# Reshaping a minibinder against peptide deformylase

The surface this binder covers on bacterial peptide deformylase combines acidic loops, nonpolar patches and exposed backbone, bordered by short stretches of helix and strand. The binder is a 63-residue miniprotein with three helices. All structures and binding outcomes here come from computer prediction, and none has been measured in an experiment.

Target sequence: MLKKIVIYPDSVLKKASEEIADIDGAVVGLARDMAETMYAAPGIGLAAPQVGVLKRIVVLDVPLDEDRTSGLIKLANPVLVESEGEVDWEEGCLSLPGLYENVRRRAKVLVKGIDIETGREREIEADGLLAIALQHEIDHLDGVLFIDRLSPLKRKLALKKYQKLLEERAKEL

Starting binder sequence: MPSLYAFLEYVLAKFKGKSLEPAIKFLKKAAKKVKPGSPEYVFLLVAMRDVRERYKEEEEKKQ

In silico complex, binder last:
């Protein structure tokens, strides 16, 4: 089932999400709905707060190159275990439509979580766009948006751009 | 930048009735014209993912 994507400045996007104790039918169903919503948007990742649910669930399907993707990843309780290096990447977010900003991220990461499909622990070693997307989605679970990674001045300018984009969307309705 | 949904529908319409290969070749050619890692490049990679998925769905419907 398609879910409505929550748009900044909705307060749910700034709240911490709760850990998943058990992979039950509700968690499996939510992750499926989140994946459907991500593909329909379309996007490469989505966190449960972006559909109004404060649970530590993320879904991703990230292109690795012109021929391969990560496949569909559905994780509960993902944590960044290790990281190294830095890279700047121009990021966007489905919850801040039309806004793109350069964000500094760790270049390589090791993420642990529970694979919602199998119920087993999973480790994901990532670089490139997958590393960036994992960090971006995990930040959502802590109420952190990609604009919160900018300098105070750049964040202010980004919010001015976003306000203008919102006003243009309102005129089209 | 046009929405990815609108661009996806454009590509699917452009290559209607053809195999997957010409559509992917078109997208790969477009990707060569942009900076790797740019938002435009990522947009084209996502388009390739989604075009492949749409062709796979069509093949399954024939069976």
């Amino acid at each position: 089932m398609l879910k409505k994507i929550v748009i900044y400045p909705d307060s749910v996007l700034k709240k911490a999400s709760e850990e998943i104790a058990d992979i039950d039918g509700a968690v499996v169903g939510l992750a499926r709905d989140m994946a459907e919503t991500m593909y329909a948007a379309p996007g490469i990742g989505l966190a449960a707060p972006q559909v109004g649910v404060l649970k530590r669930i993320v879904v991703l399907d990230v292109p690795l190159d012109e021929d391969r993707t990560s496949g569909l990843i559905k994780l509960a309780n993902p944590v960044l275990v290790e990281s190294e290096g830095e890279v700047d990447w121009e990021e966007g977010c489905l919850s801040l439509p039309g806004l793109y900003e350069n964000v500094r991220r760790r270049a390589k990461v090791l993420v642990k979580g529970i694979d919602i499909e199998t119920g087993r622990e999973r480790e994901i070693e990532a670089d490139g766009l997958l590393a960036i997307a994992l960090q971006h989605e995990i930040d959502h679970l802590d109420g952190v948006l990609f604009i919160d990674r900018l300098s105070p001045l750049k964040r202010k300018l980004a919010l001015k751009k976003y306000q203008k984009l919102l006003e243009e969307r309102a005129k089209e309705l | 930048m046009p929405s990815l949904y609108a661009f996806l529908e454009y590509v699917l319409a452009k290559f209607k009735g053809k195999s997957l290969e010409p559509a992917i070749k078109f997208l790969k050619k477009a990707a060569k014209k942009v900076k790797p890692g740019s938002p435009e490049y990522v947009f084209l990679l996502v388009a390739m993912r989604d075009v492949r998925e749409r062709y796979k769905e069509e093949e399954e419907k024939k069976q």

At the outset, the binder's third helix makes most of the contact, running from the target's Glu90 and Leu129 to the loop that holds Pro63, Glu66 and Asp67. The binder's Lys28 and Arg52 form salt bridges with Asp67, while its Leu4 rests on the target's Pro42.

Each design makes one replacement in the working design, meaning the best binder so far, and is compared with it.

## Arg49Lys

The binder's Arg49, in the third helix, lies against the target's Tyr39 and Thr69 and hydrogen-bonds to the backbone of Gly43 and Asp61. The Arg49Lys variant is predicted to bind far less tightly than the working design.

No reliable bound arrangement emerges, so arginine stays. Lysine preserves the positive charge, but its single amino group probably cannot bridge separate stretches of backbone as arginine's broad guanidinium group does.

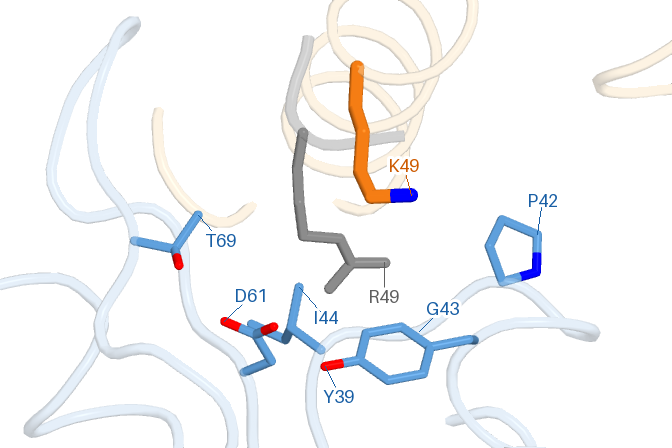
Arg49Lys near the target's Tyr39, Gly43, Asp61 and Thr69, with the old side chain in gray, the new one in orange and target residues in blue. Each close-up shows one of several predicted models, with close polar atoms joined by dashes; the text follows the consensus of the predictions, so the two can differ.

## Met48Tyr

Next door, the binder's Met48 leans on the target's Glu66. For Met48Tyr, the predicted outcome is a large loss of affinity.

The variant cannot be placed on the target with confidence and is dropped. A rigid aromatic ring may not fit where flexible methionine does.

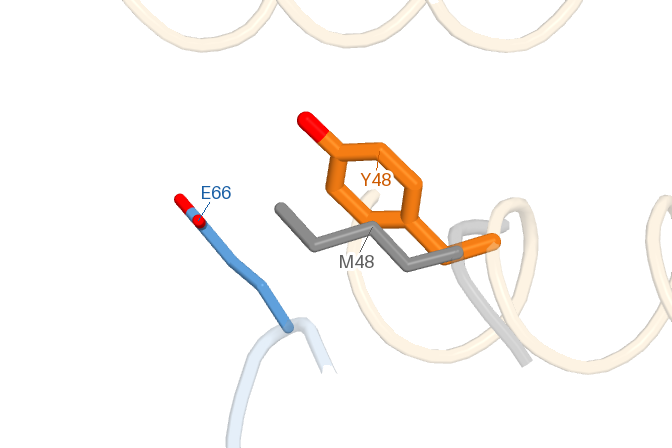
Met48Tyr beside the target's Glu66.

## Arg49Glu

This design reverses the charge of the binder residue that hydrogen-bonds to the target's Gly43 and Asp61. Compared with the working design, Arg49Glu ranks far lower for predicted binding.

Its position on the target is uncertain, and arginine is retained. Glutamate cannot donate hydrogen bonds to backbone carbonyls, and the acidic surroundings probably repel it.

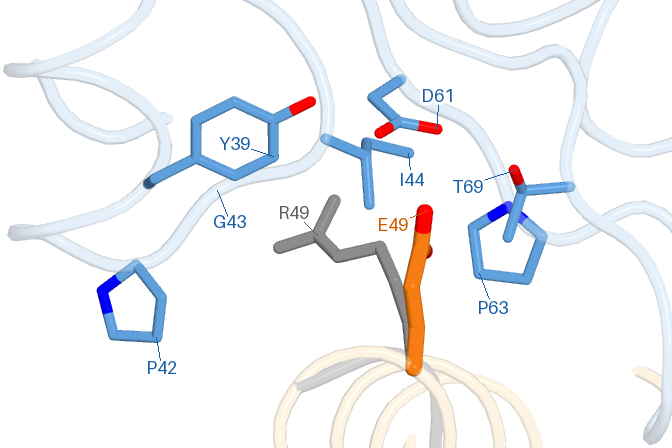
Arg49Glu laid onto the earlier design's pose, near the target's Tyr39, Gly43, Asp61 and Thr69.

## Val42Met

Early in the third helix, the binder's Val42 sits against the target's Leu129. The takeaway for Val42Met is that predicted binding deteriorates sharply.

With no dependable complex, the replacement is set aside. Both residues are nonpolar, which suggests that methionine's extra length is the difficulty.

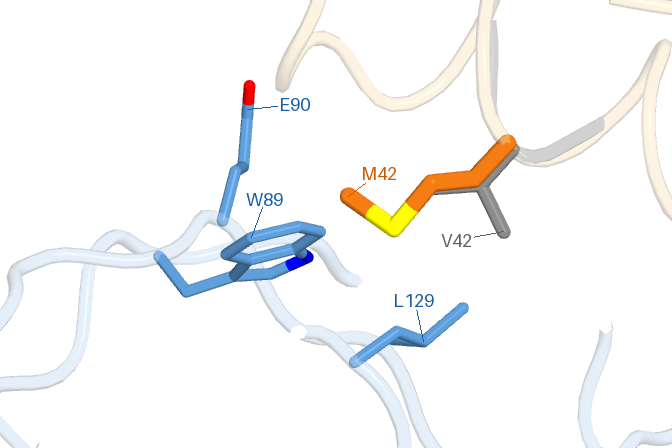
Val42Met laid onto the earlier design's pose, near the target's Trp89, Glu90 and Leu129.

## Met1Arg

Met1, in the loop that begins the binder, has no lasting contact with the target. When Met1Arg is introduced, the modelled complex is tighter.

Arg1 forms a salt bridge with the target's Glu90. A long, positive side chain likely helps by reaching a carboxylate that methionine could not pair with. Arg1 enters the working design.

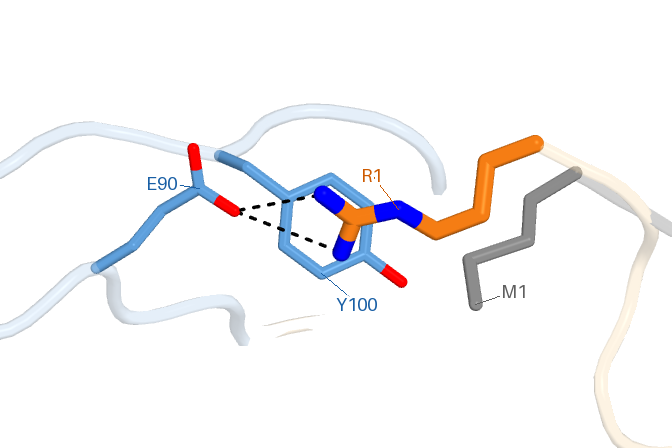
Met1Arg with the target's Glu90 and Tyr100.

## Val42Lys

In this working design, the binder's Val42 only grazes the target's Trp89 and Leu129. Val42Lys is expected to leave the binder much less able to bind.

No convincing pose appears, and valine stays. Lysine is long, like methionine, and also brings a charge to nonpolar neighbors. Valine's light contact evidently need not mean there is spare room.

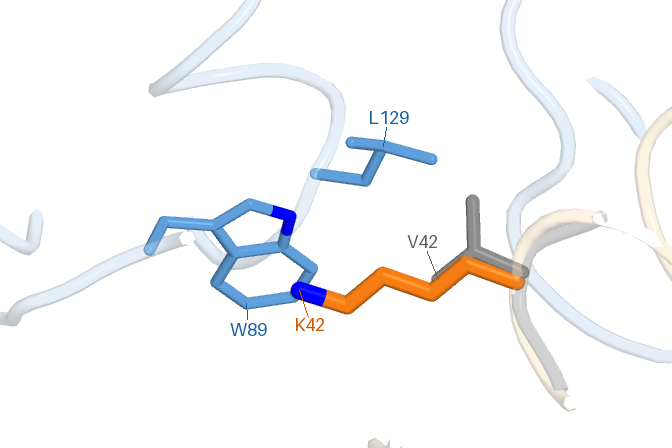
Val42Lys laid onto the earlier design's pose, near the target's Trp89 and Leu129.

## Arg49Leu

The binder's Arg49 here rests on the target's Tyr39, Asp61 and Thr69, with its backbone hydrogen bonds intact. The Arg49Leu variant should, by prediction, bind far less tightly than the working design.

It finds no trustworthy placement and is discarded. Leucine offers nonpolar surface but no side-chain hydrogen bonds, so packing alone seems insufficient here.

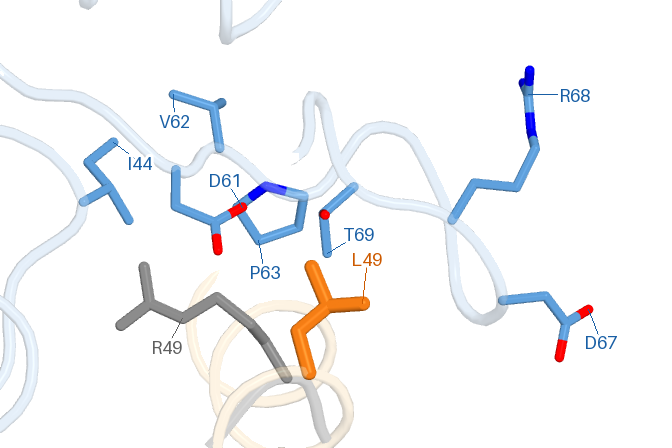
Arg49Leu laid onto the earlier design's pose, near the target's Ile44, Asp61, Pro63 and Thr69.

## Gly37Lys

The binder's Gly37, in the loop before the third helix, makes no consistent contact with the target. For Gly37Lys, the predicted outcome is a gain of affinity.

Lys37 makes none either, so contacts do not explain the gain. Added positive charge near an acidic surface, or a less flexible loop, could contribute. The replacement is carried forward.

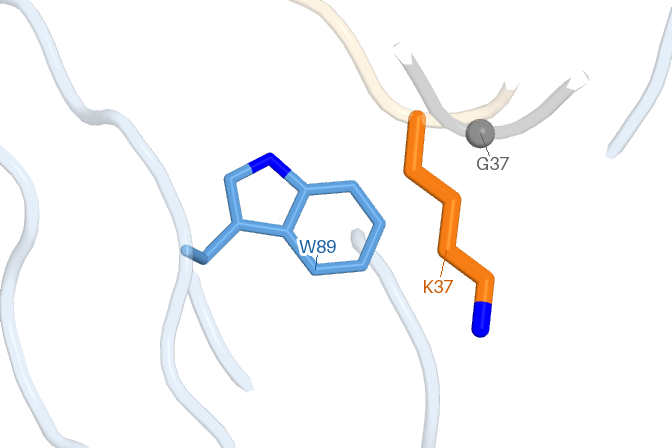
Gly37Lys near the target's Trp89.

## Val42Met alongside Arg1 and Lys37

Methionine is now tried at binder position 42 in the updated working design, where valine brushes the target's Trp89 and Leu129. Against that design, the variant ranks far lower for predicted binding.

Again the binder has no credible pose, and Val42 remains. The same result in two backgrounds points to a local problem of fit.

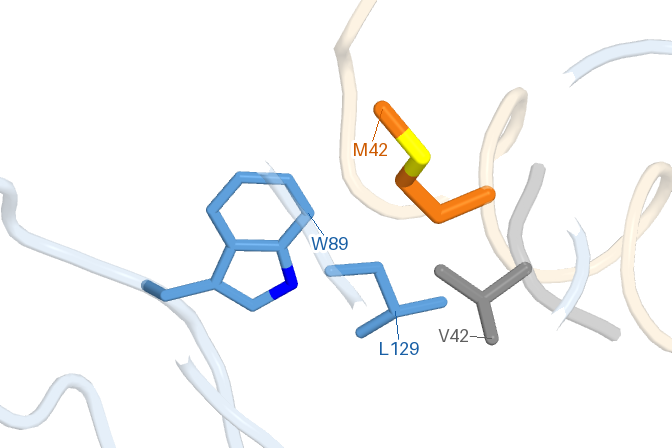
Val42Met with the target's Trp89 and Leu129.

## Ala31Met

The binder's Ala31, in the second helix, just reaches the target's Glu66. With Ala31Met, computed binding deteriorates.

Met31 does settle against Glu66, but it is not kept. A nonpolar side chain may shield the carboxylate from water without offering a polar partner in return.

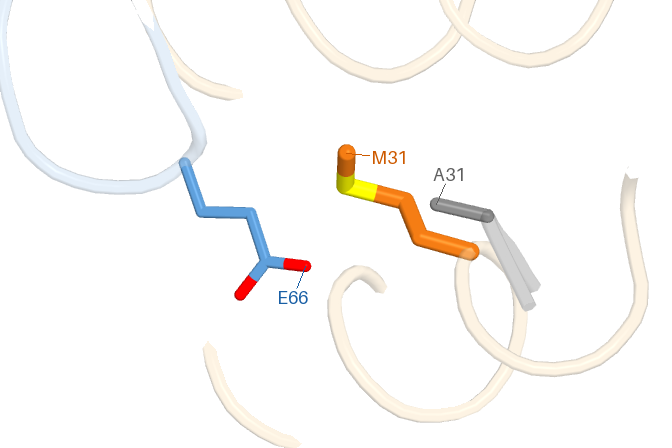
Ala31Met beside the target's Glu66.

## Tyr5Pro

In the first helix, the binder's Tyr5 lightly touches the target's Pro42. When Tyr5Pro is introduced, the complex is predicted to be about as tight as before.

Pro5 nestles against Pro42, while the binder's Arg1 loses a contact with the target's Tyr100, and these changes may offset each other. Proline is often tolerated near the start of a helix. Without a gain, Tyr5 stays.

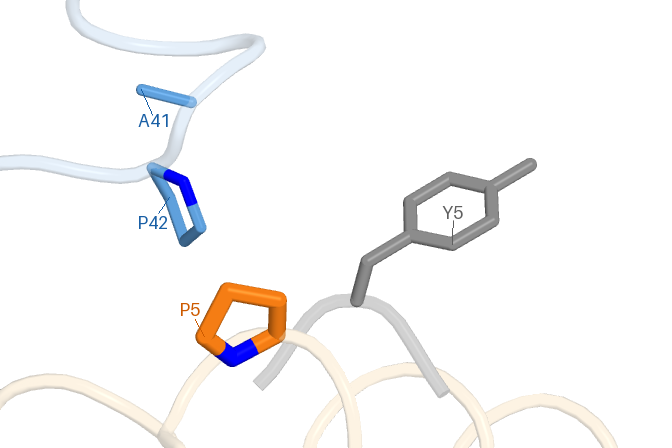
Tyr5Pro with the target's Ala41 and Pro42.

## Glu53Met

The binder's Glu53, one helical turn beyond Arg49, has no regular partner on the target. Glu53Met is expected to leave the binder better able to bind.

Met53 lies against the target's Tyr39. Methionine suits an aromatic neighbor, and removing a negative charge may also help on this acidic surface. The gain comes even though the binder's Arg1 loses its salt bridge with Glu90 and its Leu45 loses contact with Asp65. Met53 joins the working design.

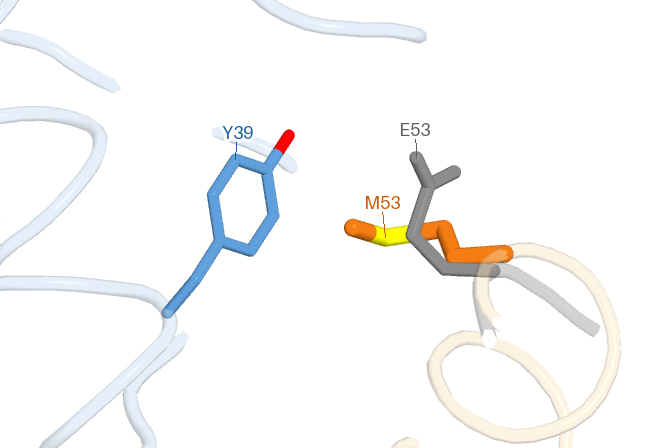
Glu53Met beside the target's Tyr39.

## Leu45Pro

The binder's Leu45, well inside the third helix, presses on the target's Pro63 and Glu66. The Leu45Pro variant is predicted to bind far less tightly than the working design.

The bound arrangement becomes unreliable, so leucine is retained. Proline lacks the backbone amide hydrogen that a helix needs here, and it probably distorts the main binding helix while giving up leucine's packing.

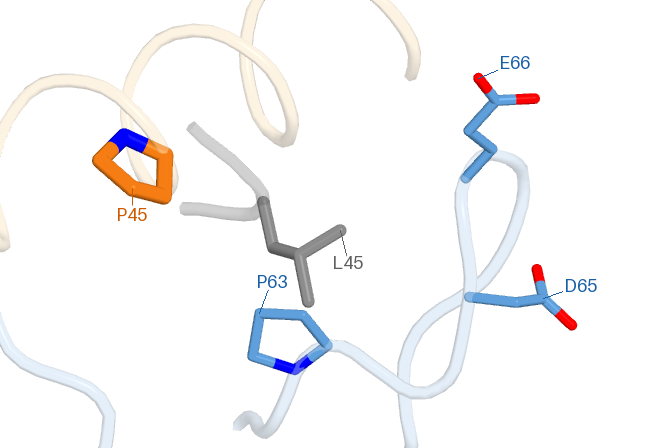
Leu45Pro near the target's Pro63, Asp65 and Glu66.

## Arg49Trp

This design puts a large aromatic residue where the binder's arginine touches the target's Tyr39 and Thr69 and bonds to Gly43 and Asp61. For Arg49Trp, the predicted outcome is a large loss of affinity.

No well-defined complex results, and arginine stays. Tryptophan can donate a hydrogen bond, but its bulky, neutral ring is unlikely to reproduce arginine's reach and bonding geometry.

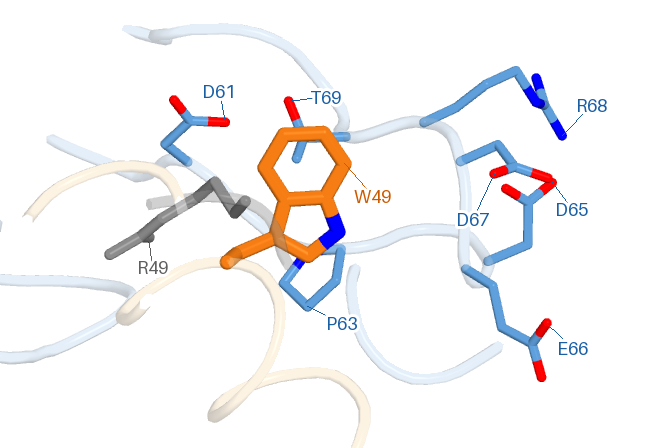
Arg49Trp near the target's Asp61, Pro63, Glu66, Asp67 and Thr69.

## Arg49Asp

Here a short, acidic side chain replaces the same arginine, the binder's link to the backbone of Gly43 and Asp61. Beside the working design, Arg49Asp ranks far lower for predicted binding.

It too lacks a dependable pose and is dropped. Since basic, acidic, aliphatic and aromatic substitutes all fare poorly, the site appears to need arginine's particular combination of length, charge and hydrogen-bond donors.

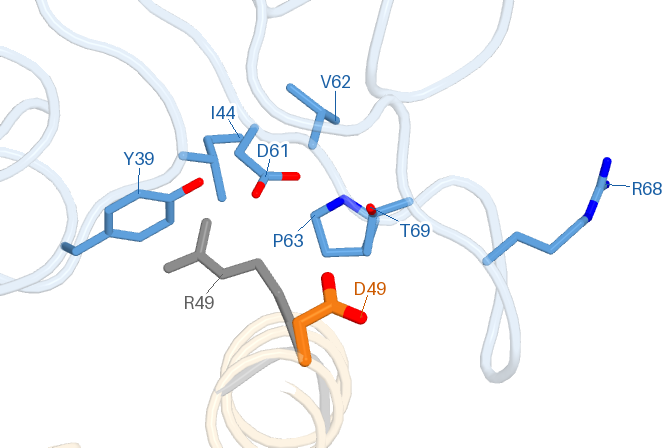
Arg49Asp laid onto the earlier design's pose, near the target's Tyr39, Ile44, Asp61 and Thr69.

## Val46Phe

The binder's Val46, also in the third helix, skims the target's Ile44 and Pro63. The takeaway for Val46Phe is that predicted binding weakens.

Phe46 makes fuller contact with both, and the binder's Val42 now rests on Trp89, so the contacts do not account for the loss. The ring may simply crowd the site. Val46 is retained.

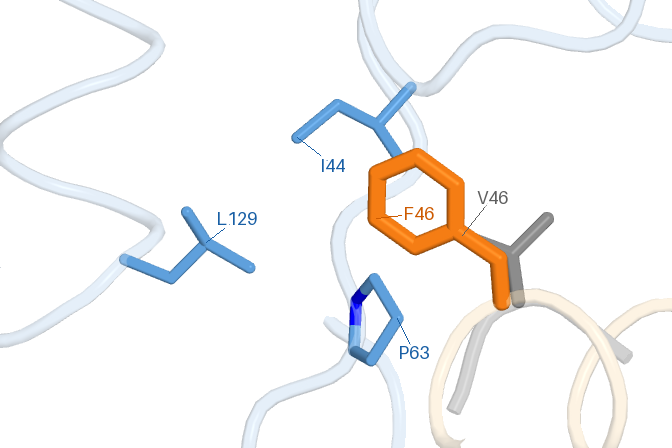
Val46Phe with the target's Ile44, Pro63 and Leu129.

## Pro39Ile

At the start of the third helix, the binder's Pro39 lies against the target's Glu90 and Tyr100. When Pro39Ile is introduced, the modelled complex is tighter.

Ile39 keeps those contacts and adds a hydrogen bond from its backbone to Glu90. The likely reason is that isoleucine has the amide hydrogen that proline lacks. Nearby, the binder's Arg1 regains its salt bridge with Glu90, and its Lys37 now touches Val87 and forms a backbone-to-backbone hydrogen bond with Glu90. Ile39 is adopted.

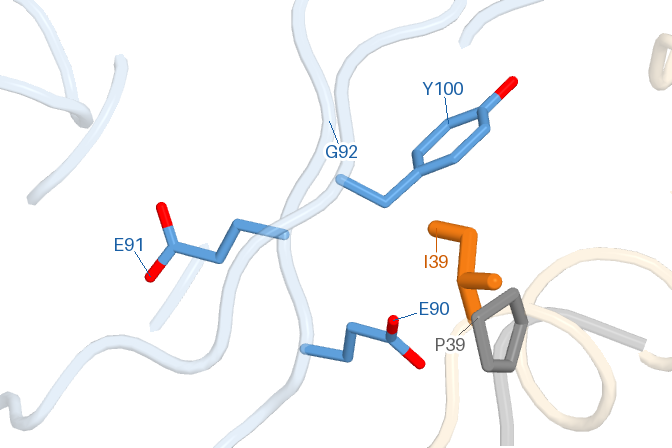
Pro39Ile with the target's Glu90, Glu91, Gly92 and Tyr100.

## Ala31His

The binder's Ala31 still makes only glancing contact with the target's Glu66. Ala31His is expected to leave the binder about as able to bind as before.

His31 sits against Glu66 and hydrogen-bonds to it, which may explain why it is tolerated better than methionine. The binder's Leu45 gains contact with Asp65, but its Arg52 loses packing against Asp67. These changes may balance, and alanine stays.

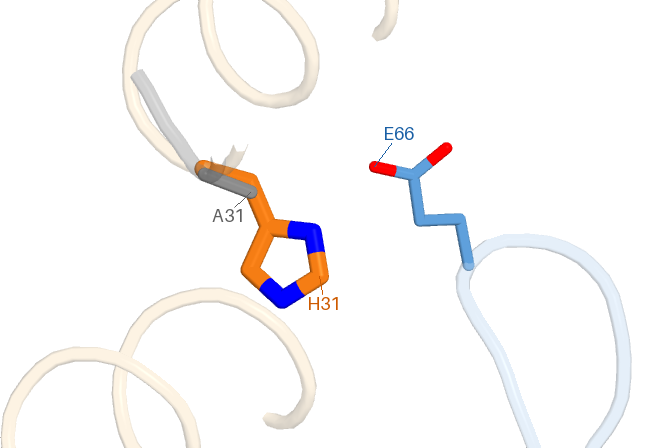
Ala31His beside the target's Glu66.

## The resulting binder

The best design overall carries Met1Arg, Gly37Lys, Pro39Ile and Glu53Met. It is predicted to bind far better than the starting binder, and its interface is modelled with confidence.

Final binder sequence: RPSLYAFLEYVLAKFKGKSLEPAIKFLKKAAKKVKPKSIEYVFLLVAMRDVRMRYKEEEEKKQ

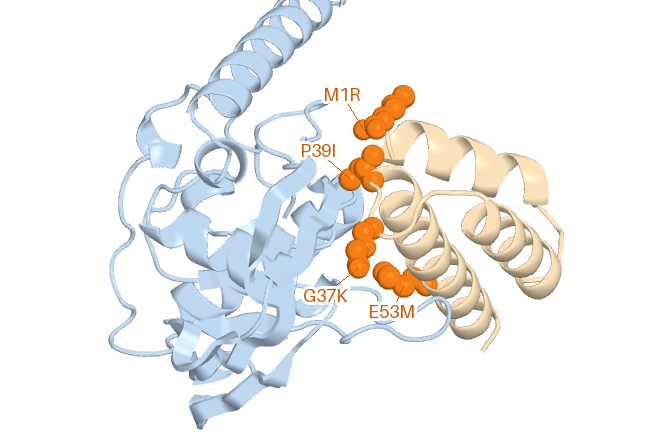
The whole final complex, with the target in pale blue, the binder in pale orange and the side chains that differ from the start as orange spheres.

## What this target wants from a binder

The predictions favor an intact third helix built around the binder's Arg49, which hydrogen-bonds to the target's backbone at Gly43 and Asp61. Even lysine does not stand in for it. Around it, they favor compact valines at binder positions 42 and 46, leucine at 45 and flexible methionine at 48. The binder's Lys28 and Arg52 keep their salt bridges with Asp67, and its Leu4 stays on Pro42, though these positions were not varied.

The predicted gains lie toward the edges. Near the target's Glu90, the binder benefits from arginine at position 1, lysine at 37 and a nonpolar residue with a free backbone amide at 39. At the other end, methionine at binder position 53 suits the target's Tyr39.

The predictions disfavor any of the tested substitutes for Arg49, longer side chains at 42, aromatic rings at 46 or 48, methionine at 31 and proline in the middle of the binding helix. On this surface, extra contact alone is not enough to improve predicted binding.